# Fitting a minibinder to a DUF365 domain-containing protein

This site asks a binder to cover exposed aromatic and aliphatic side chains while accommodating the lysines, arginines and glutamates among them. Burying the greasy parts pays only if nearby polar groups keep water or find a partner. The target is a DUF365 domain-containing protein from Euryarchaeota, and the binder is a 66-residue helical miniprotein.

Target sequence: MSKIVGVTYPIPKRFMDRFFKKGKDVFVKPATVWKELKPGMKFVFYQSHEDTGFVGEARIKRVVLSENPMQFFETFGDRVFLTKDELKEYMKSQERWGRRRESKKKKLWMAIELEDVKKYDKPIKPKRLVPVGGQYLRE

Starting binder: MDDEDFTVDQKREMLFELAAQKAWLEGMSKDDLRRLIKLAERVKKKSSGDDKKDLQEIIDYAKELL

Backbone model:
Amino acid sequence: MSKIVGVTYPIPKRFMDRFFKKGKDVFVKPATVWKELKPGMKFVFYQSHEDTGFVGEARIKRVVLSENPMQFFETFGDRVFLTKDELKEYMKSQERWGRRRESKKKKLWMAIELEDVKKYDKPIKPKRLVPVGGQYLRE
Amino acid sequence: MDDEDFTVDQKREMLFELAAQKAWLEGMSKDDLRRLIKLAERVKKKSSGDDKKDLQEIIDYAKELL
């Protein structure tokens, strides 16, 4: 019943530096379960590797959907946190599971454009561990 | 745990999406891996056919990482 105010996603530490040190600010993943994200919501970076915890936040500026996520490079260029090769491998690996569900149309992907990216001074330990795959944040 | 946010079908899709990014699975803590295994087993019980086989493959891989 609580209002959704944001999302948190587990991200391994090595990808996290792309957001905080390399200026990447577009997150990309399949969108099939994540239908409630809206501009203005909070995006909280959960470090799921070494030194686990909340390590930073941003505000969602825009969510862009596409059946061909390589198009996100046309829209956002090198702001996308994955390389073209990494995204191609991600898409290819998704074909294994899509092949078994042969009745489905192409998978829908989202790009989450972020603004006001802020790294915390210290990681904040969650009271409960973030579920695998992420979690909506509620008031 | 996640019943308010997602259906069983949605949880299944989340598990398949995670398996597609092996590096993220390999970076998970052992506690998170145990939680992933427990979720996958619950979803598998409510799944059929090829979905059950795929979920078992995910479970087996996650157990190898423990």

Every structure and effect on binding here is computed, and none is measured. Each step mutates the working design, meaning the best so far. Mutated residues belong to the binder, and their contact partners to the target.

## The first helix

Step 1 pairs Q10E with E17D. Gln10 rests against the target's Val33, while Glu17 forms a salt bridge with Lys29, touches Pro30 and hydrogen-bonds to Thr32 and Gln94. The model suggests that the pair leaves affinity much higher than before, and this becomes the working design.

Glu10 stays on Val33. Asp17 keeps Lys29, Pro30 and a hydrogen bond to Gln94, gives up Thr32, and adds packing and a hydrogen bond with Tyr90. The shorter acid probably fits this polar cluster better, though the two mutations share the credit.

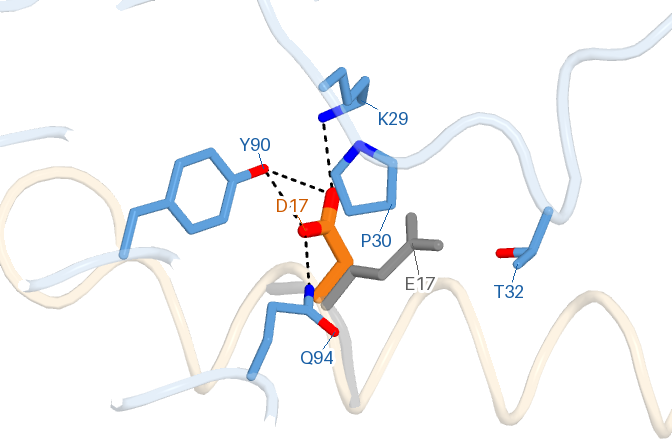
E17D beside target Lys29, Pro30, Thr32, Tyr90 and Gln94, with the old side chain gray, the new one orange and target residues blue. These views use one predicted model apiece and draw its polar contacts as dashes; only those that persist from model to model count as bonds in the text.

Step 2 tries E10I, A19Y and R35K, where the old residues touch the target's Val33, Trp97 and Leu129, respectively. Grafting these onto the working design greatly loosens its predicted grip. No reliable complex emerges, so the contacts cannot say which mutation is responsible.

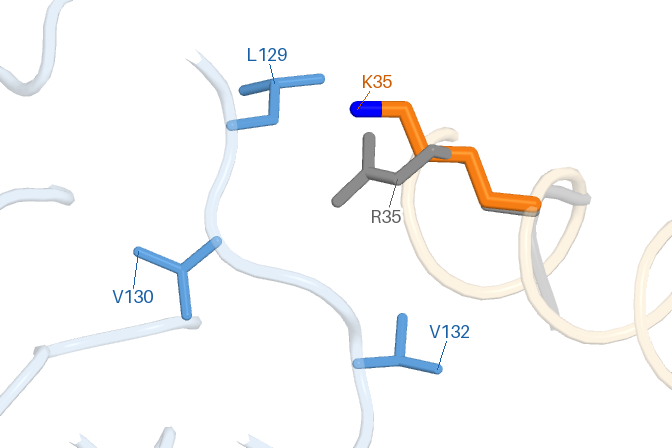
R35K laid onto the earlier design's pose, near target Leu129, Val130 and Val132.

## Around the target's Trp97

Step 3 combines A19Y with E57Q. Both Ala19 and Glu57 lie against the target's Trp97. Predicted binding goes down. Tyr19 still meets the indole, but Gln57 only grazes it, and the binder's Ala23 and Trp24 lose, respectively, contact with Phe15 and a hydrogen bond to Pro10. The bulkier tyrosine may shift the binder, or removing an acid near several target arginines may cost attraction.

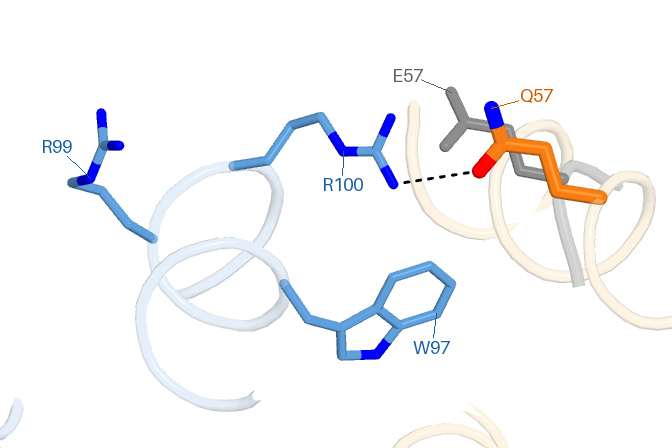
E57Q with target Trp97, Arg99 and Arg100.

Step 4 makes D50T and D54E. Asp50 touches the target's Arg100, and Asp54 sits against Trp97 while pairing with Arg101. The variant behaves in the model much like the working design, which stays in place. Thr50 merely brushes Arg101, while Glu54 keeps both partners and adds a hydrogen bond to the Gly98 backbone. This target loop seems to accommodate either acid length.

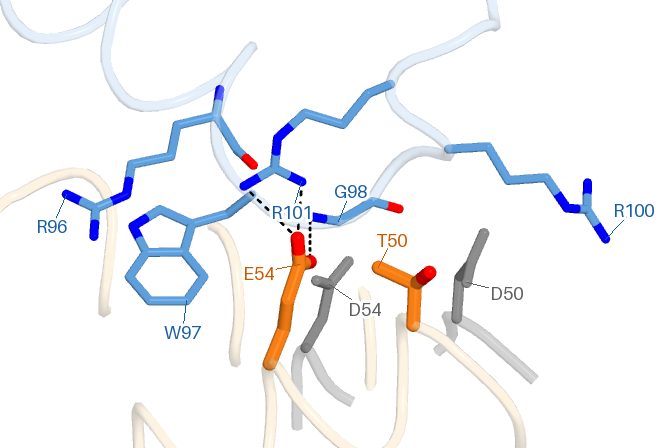
D54E and D50T with target Arg96, Trp97, Gly98, Arg100 and Arg101.

## The second helix and the N-terminal loop

Step 5 brings A19G, K22R and W24F. Ala19 touches the target's Trp97, and Lys22 has no steady partner. Trp24 nestles among Ile11, Pro12, Phe15 and Phe81 and hydrogen-bonds to the Pro10 backbone. The variant shows essentially unchanged predicted binding and is not kept.

Phe24 loses the hydrogen bond but retains the hydrophobic contacts, suggesting that the ring matters more than the indole NH. Gly19 nearly leaves Trp97, and Arg22 approaches the like-charged Arg96.

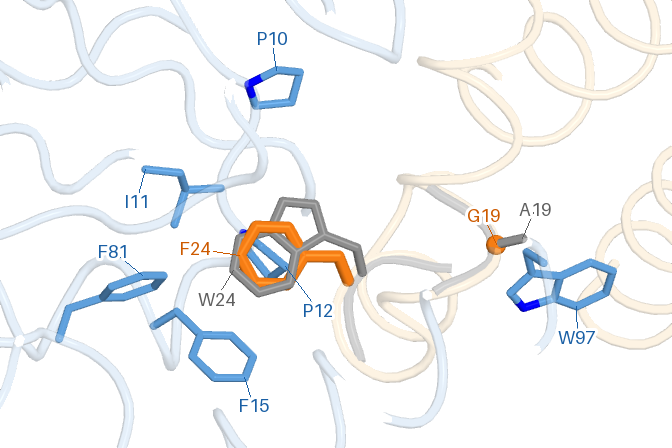
W24F and A19G with target Pro10, Ile11, Pro12, Phe15, Phe81 and Trp97.

Step 6 introduces D3E, D9E and A23E. Neither aspartate has a lasting target contact, and Ala23 touches Phe15. The model leaves affinity about where it was, so the working design stands. Glu3 and Glu9 remain unpartnered, while Glu23 gains a salt bridge to Arg14 and a backbone hydrogen bond to His49. Exposed ion pairs often add little, because water already solvates both charges well.

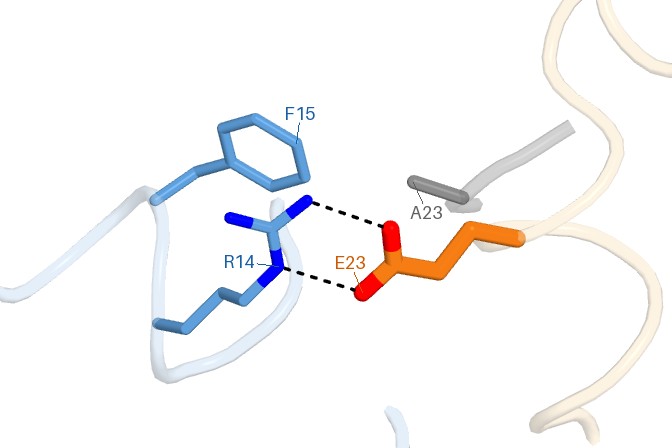
A23E with target Arg14 and Phe15.

Step 7 tests L18W, W24I and E57M. Leu18 touches the target's Val132, Trp24 occupies the hydrophobic patch around Phe15, and Glu57 meets Trp97. These mutations loosen the predicted grip. Trp18 stays on Val132 and Met57 hardly reaches Trp97, while Ile24 abandons the patch for Tyr90. A branched aliphatic side chain probably cannot span the surface that either aromatic covers, although the other mutations may contribute.

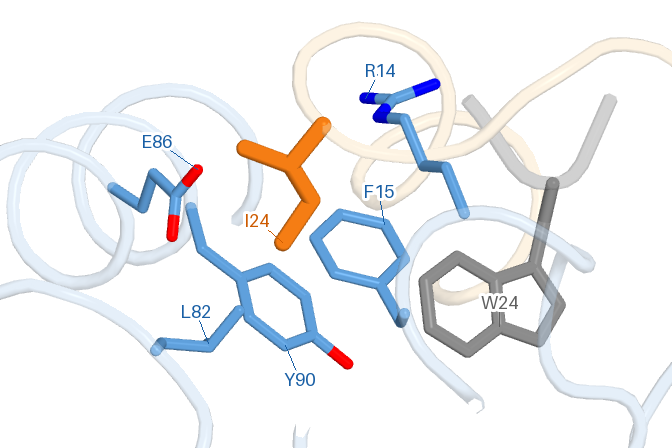
W24I, with the old binder laid onto the new pose, near target Arg14, Phe15, Leu82, Glu86 and Tyr90.

Step 8 couples F6E with A23E. Phe6 lies against the target's Val33, Trp34 and Tyr136, and Ala23 against Phe15. Predicted binding falls sharply, and the model finds no convincing placement. Since A23E is tolerated in step 6, F6E is the likelier cause: it offers a carboxylate to a greasy surface previously covered by a ring.

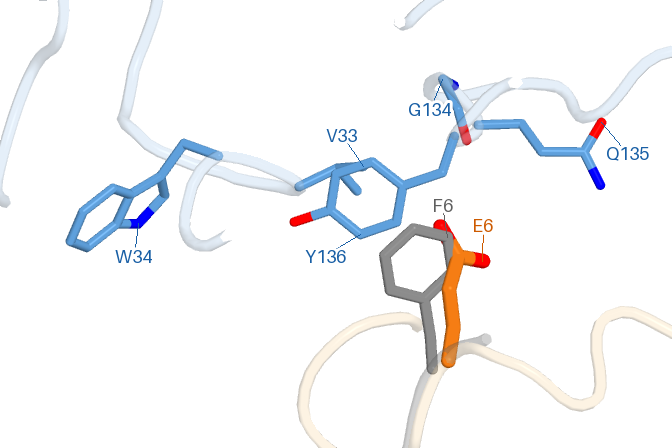
F6E with target Val33, Trp34, Gly134, Gln135 and Tyr136.

## The face toward the target's Tyr90

Step 9 makes D3E, D17E and W24F. Asp3 is unpartnered, Asp17 engages the target's Lys29, Pro30, Tyr90 and Gln94, and Trp24 sits in the Phe15 patch. The variant is modelled as a badly compromised binder.

Glu3 still touches nothing and Phe24 keeps the hydrophobic contacts, but Glu17 loses Tyr90 and Gln94. The other two mutations each appear in neutral variants, which points to the extra methylene at position 17 misplacing the carboxylate.

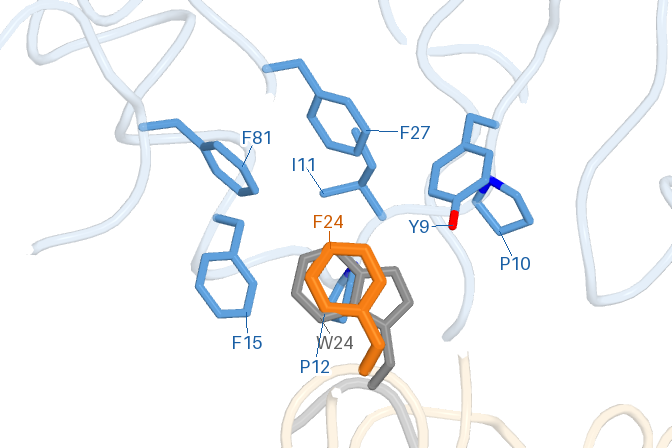
W24F with target Tyr9, Pro10, Ile11, Pro12, Phe15, Phe27 and Phe81.

Step 10 joins Q21S and D51E. Gln21 leans on the target's Tyr90, and Asp51 forms a salt bridge with Arg101. The variant shows reduced binding in the model. Neither new residue holds a steady contact, and the binder's Asp17 stops packing against Tyr90. Polar contacts gained elsewhere do not compensate. Serine is plausibly too short to reach the ring, but the lost salt bridge could matter too.

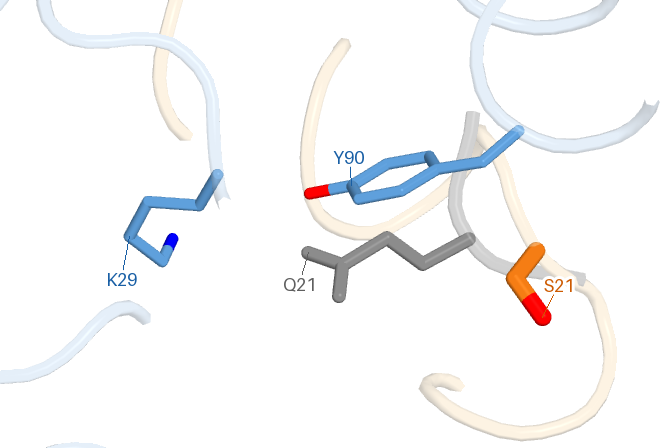
Q21S with target Lys29 and Tyr90.

Step 11 tries E10W, M14V and R35L. Glu10 touches the target's Val33, Met14 spans Val33, Trp34 and Gly133, and Arg35 meets Leu129. The model puts affinity far lower than before and yields no trustworthy complex. Tryptophan might crowd the surface, or valine might lack methionine's reach, but there are no contacts to check either idea against.

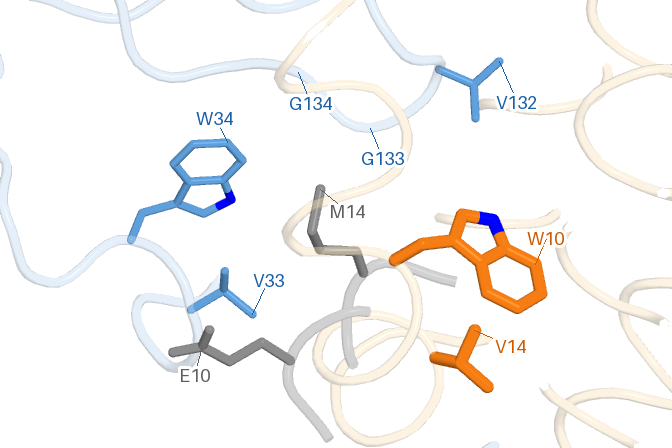
M14V and E10W laid onto the earlier design's pose, near target Val33, Trp34, Val132, Gly133 and Gly134.

Step 12 pairs F16L with A20M. Phe16 rests on the target's Trp97, and Ala20 fits against Tyr90, Ser93 and Gln94. The predicted grip becomes much looser. Leu16 has no steady partner, Met20 keeps only Ser93, and the binder's Asp17 loses Tyr90 and Gln94. Methionine may wedge the helices apart just as leucine gives up the aromatic contact.

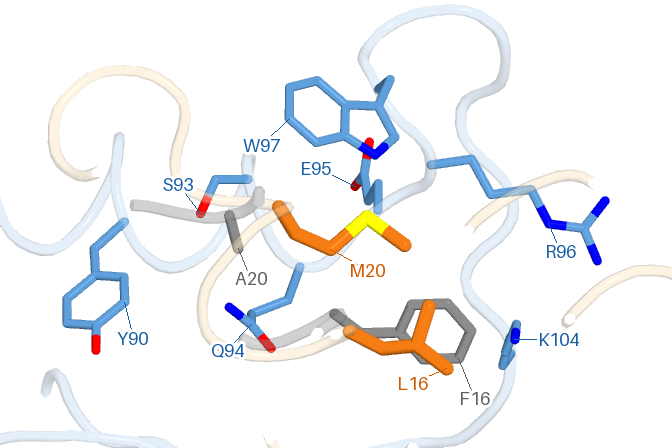
A20M and F16L with target Tyr90, Ser93, Gln94, Arg96 and Trp97.

## The rim and the aromatic contacts

Step 13 combines D3N, F16Y and G27A. Asp3 has no stable contact, Phe16 touches the target's Trp97, and Gly27 makes a backbone hydrogen bond to His49. Predicted binding goes up, making this the working design.

Asn3 skims Pro131, Gly134 and Gln135, and Tyr16 preserves the Trp97 contact. Ala27 keeps its hydrogen bond and adds packing against Pro12, while the binder's Glu57 pairs with Arg96. Alanine may both fill a small gap and steady the helix, though its share is not isolated.

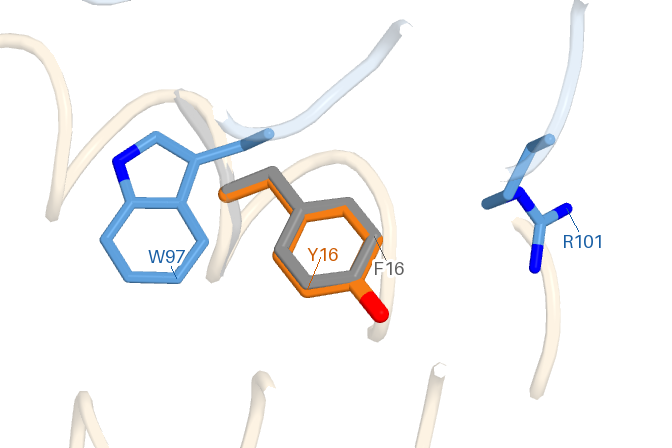
F16Y with target Trp97 and Arg101.

Step 14 makes Q21N and L39F. Gln21 now both touches and hydrogen-bonds to the target's Tyr90, while Leu39 has no regular partner. The variant behaves as an improved binder in the model and takes over as the working design.

Asn21 keeps the packing without the hydrogen bond, and Phe39 just reaches Val132. The binder's Trp24 gains Phe27 but loses its bond to Pro10, and Ala23 trades Phe15 for Glu86. These mixed changes do not clearly explain the gain.

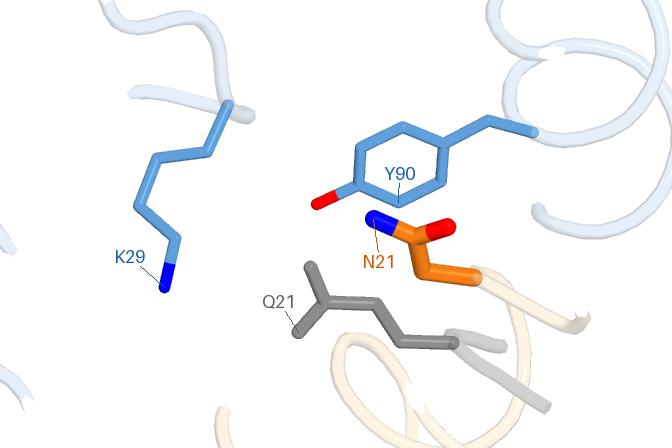
Q21N with target Lys29 and Tyr90.

Step 15 introduces M1Q, A19G and K22R. Met1 and Lys22 lack steady partners, and Ala19 touches the target's Trp97. The variant shows reduced predicted binding. Gln1 brushes Arg128, Gly19 largely loses Trp97, and Arg22 again nears Arg96. Lost packing and charge repulsion are plausible costs, but the same two mutations pass in step 5, so context or M1Q may matter.

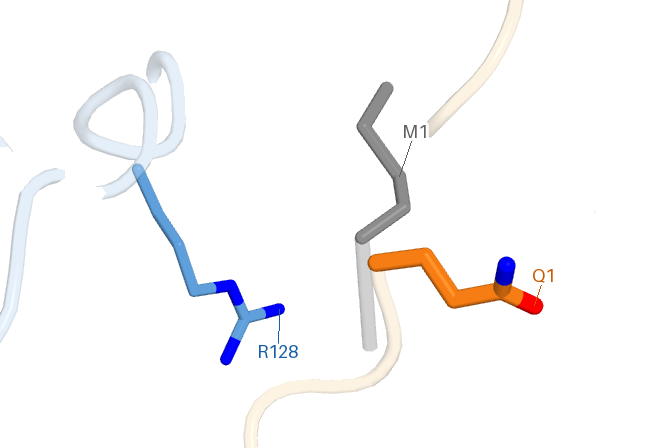
M1Q with target Arg128.

Step 16 applies D17E and W24F. Asp17 holds the target's Lys29, Pro30, Tyr90 and Gln94, and Trp24 covers the Phe15 patch, now including Phe27. The model suggests lower affinity than before. Glu17 gains Thr32 but again loses Tyr90 and Gln94, and Phe24 misses Phe27. This supports a preference for aspartate at 17, although the smaller ring may also cost something.

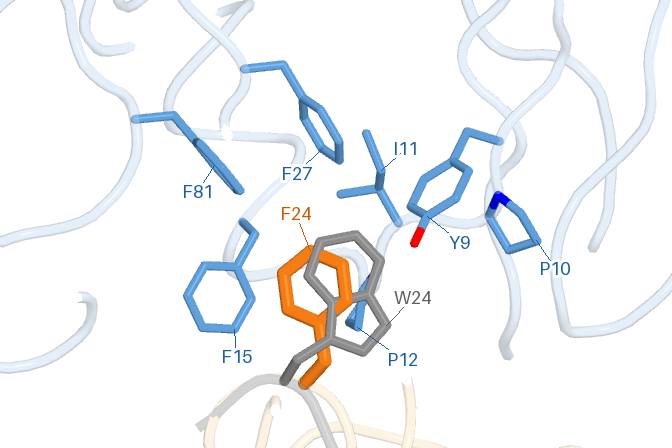
W24F with target Tyr9, Pro10, Ile11, Pro12, Phe15, Phe27 and Phe81.

## The whole interface

The overall best is the step 14 design, carrying D3N, Q10E, F16Y, E17D, Q21N, G27A and L39F. Its interface is confidently modelled, and it is predicted to bind far better than the starting design.

Final binder: MDNEDFTVDEKREMLYDLAANKAWLEAMSKDDLRRLIKFAERVKKKSSGDDKKDLQEIIDYAKELL

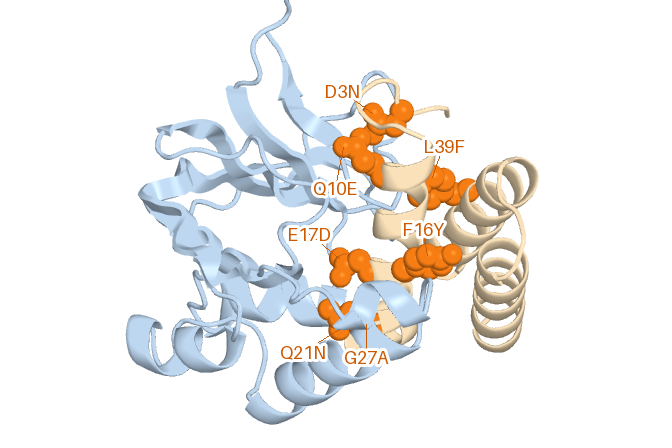
The final complex, with the target pale blue, the binder pale orange and side chains that differ from the start as orange spheres.

The predictions favor aromatic binder residues on separate hydrophobic patches of the target: Phe6 against Val33, Trp34 and Tyr136; Tyr16 or Phe16 against Trp97; and Trp24 in the Phe15 patch, where phenylalanine can be tolerated. Between them, they favor a short acid at binder position 17 to link the target's Lys29, Tyr90 and Gln94, alanines at 19, 20 and 27, and an amide at 21 that reaches Tyr90. The binder's Met14 over target Val33, and its acids facing the arginines around Trp97, are reasonable to keep.

They disfavor charge at binder position 6, aliphatic replacements at 16 or 24, a longer acid at 17, and bulk at 19 or 20, while extra salt bridges at the rim bring no dependable gain. Because every mutation is tried in company, these preferences remain inferences.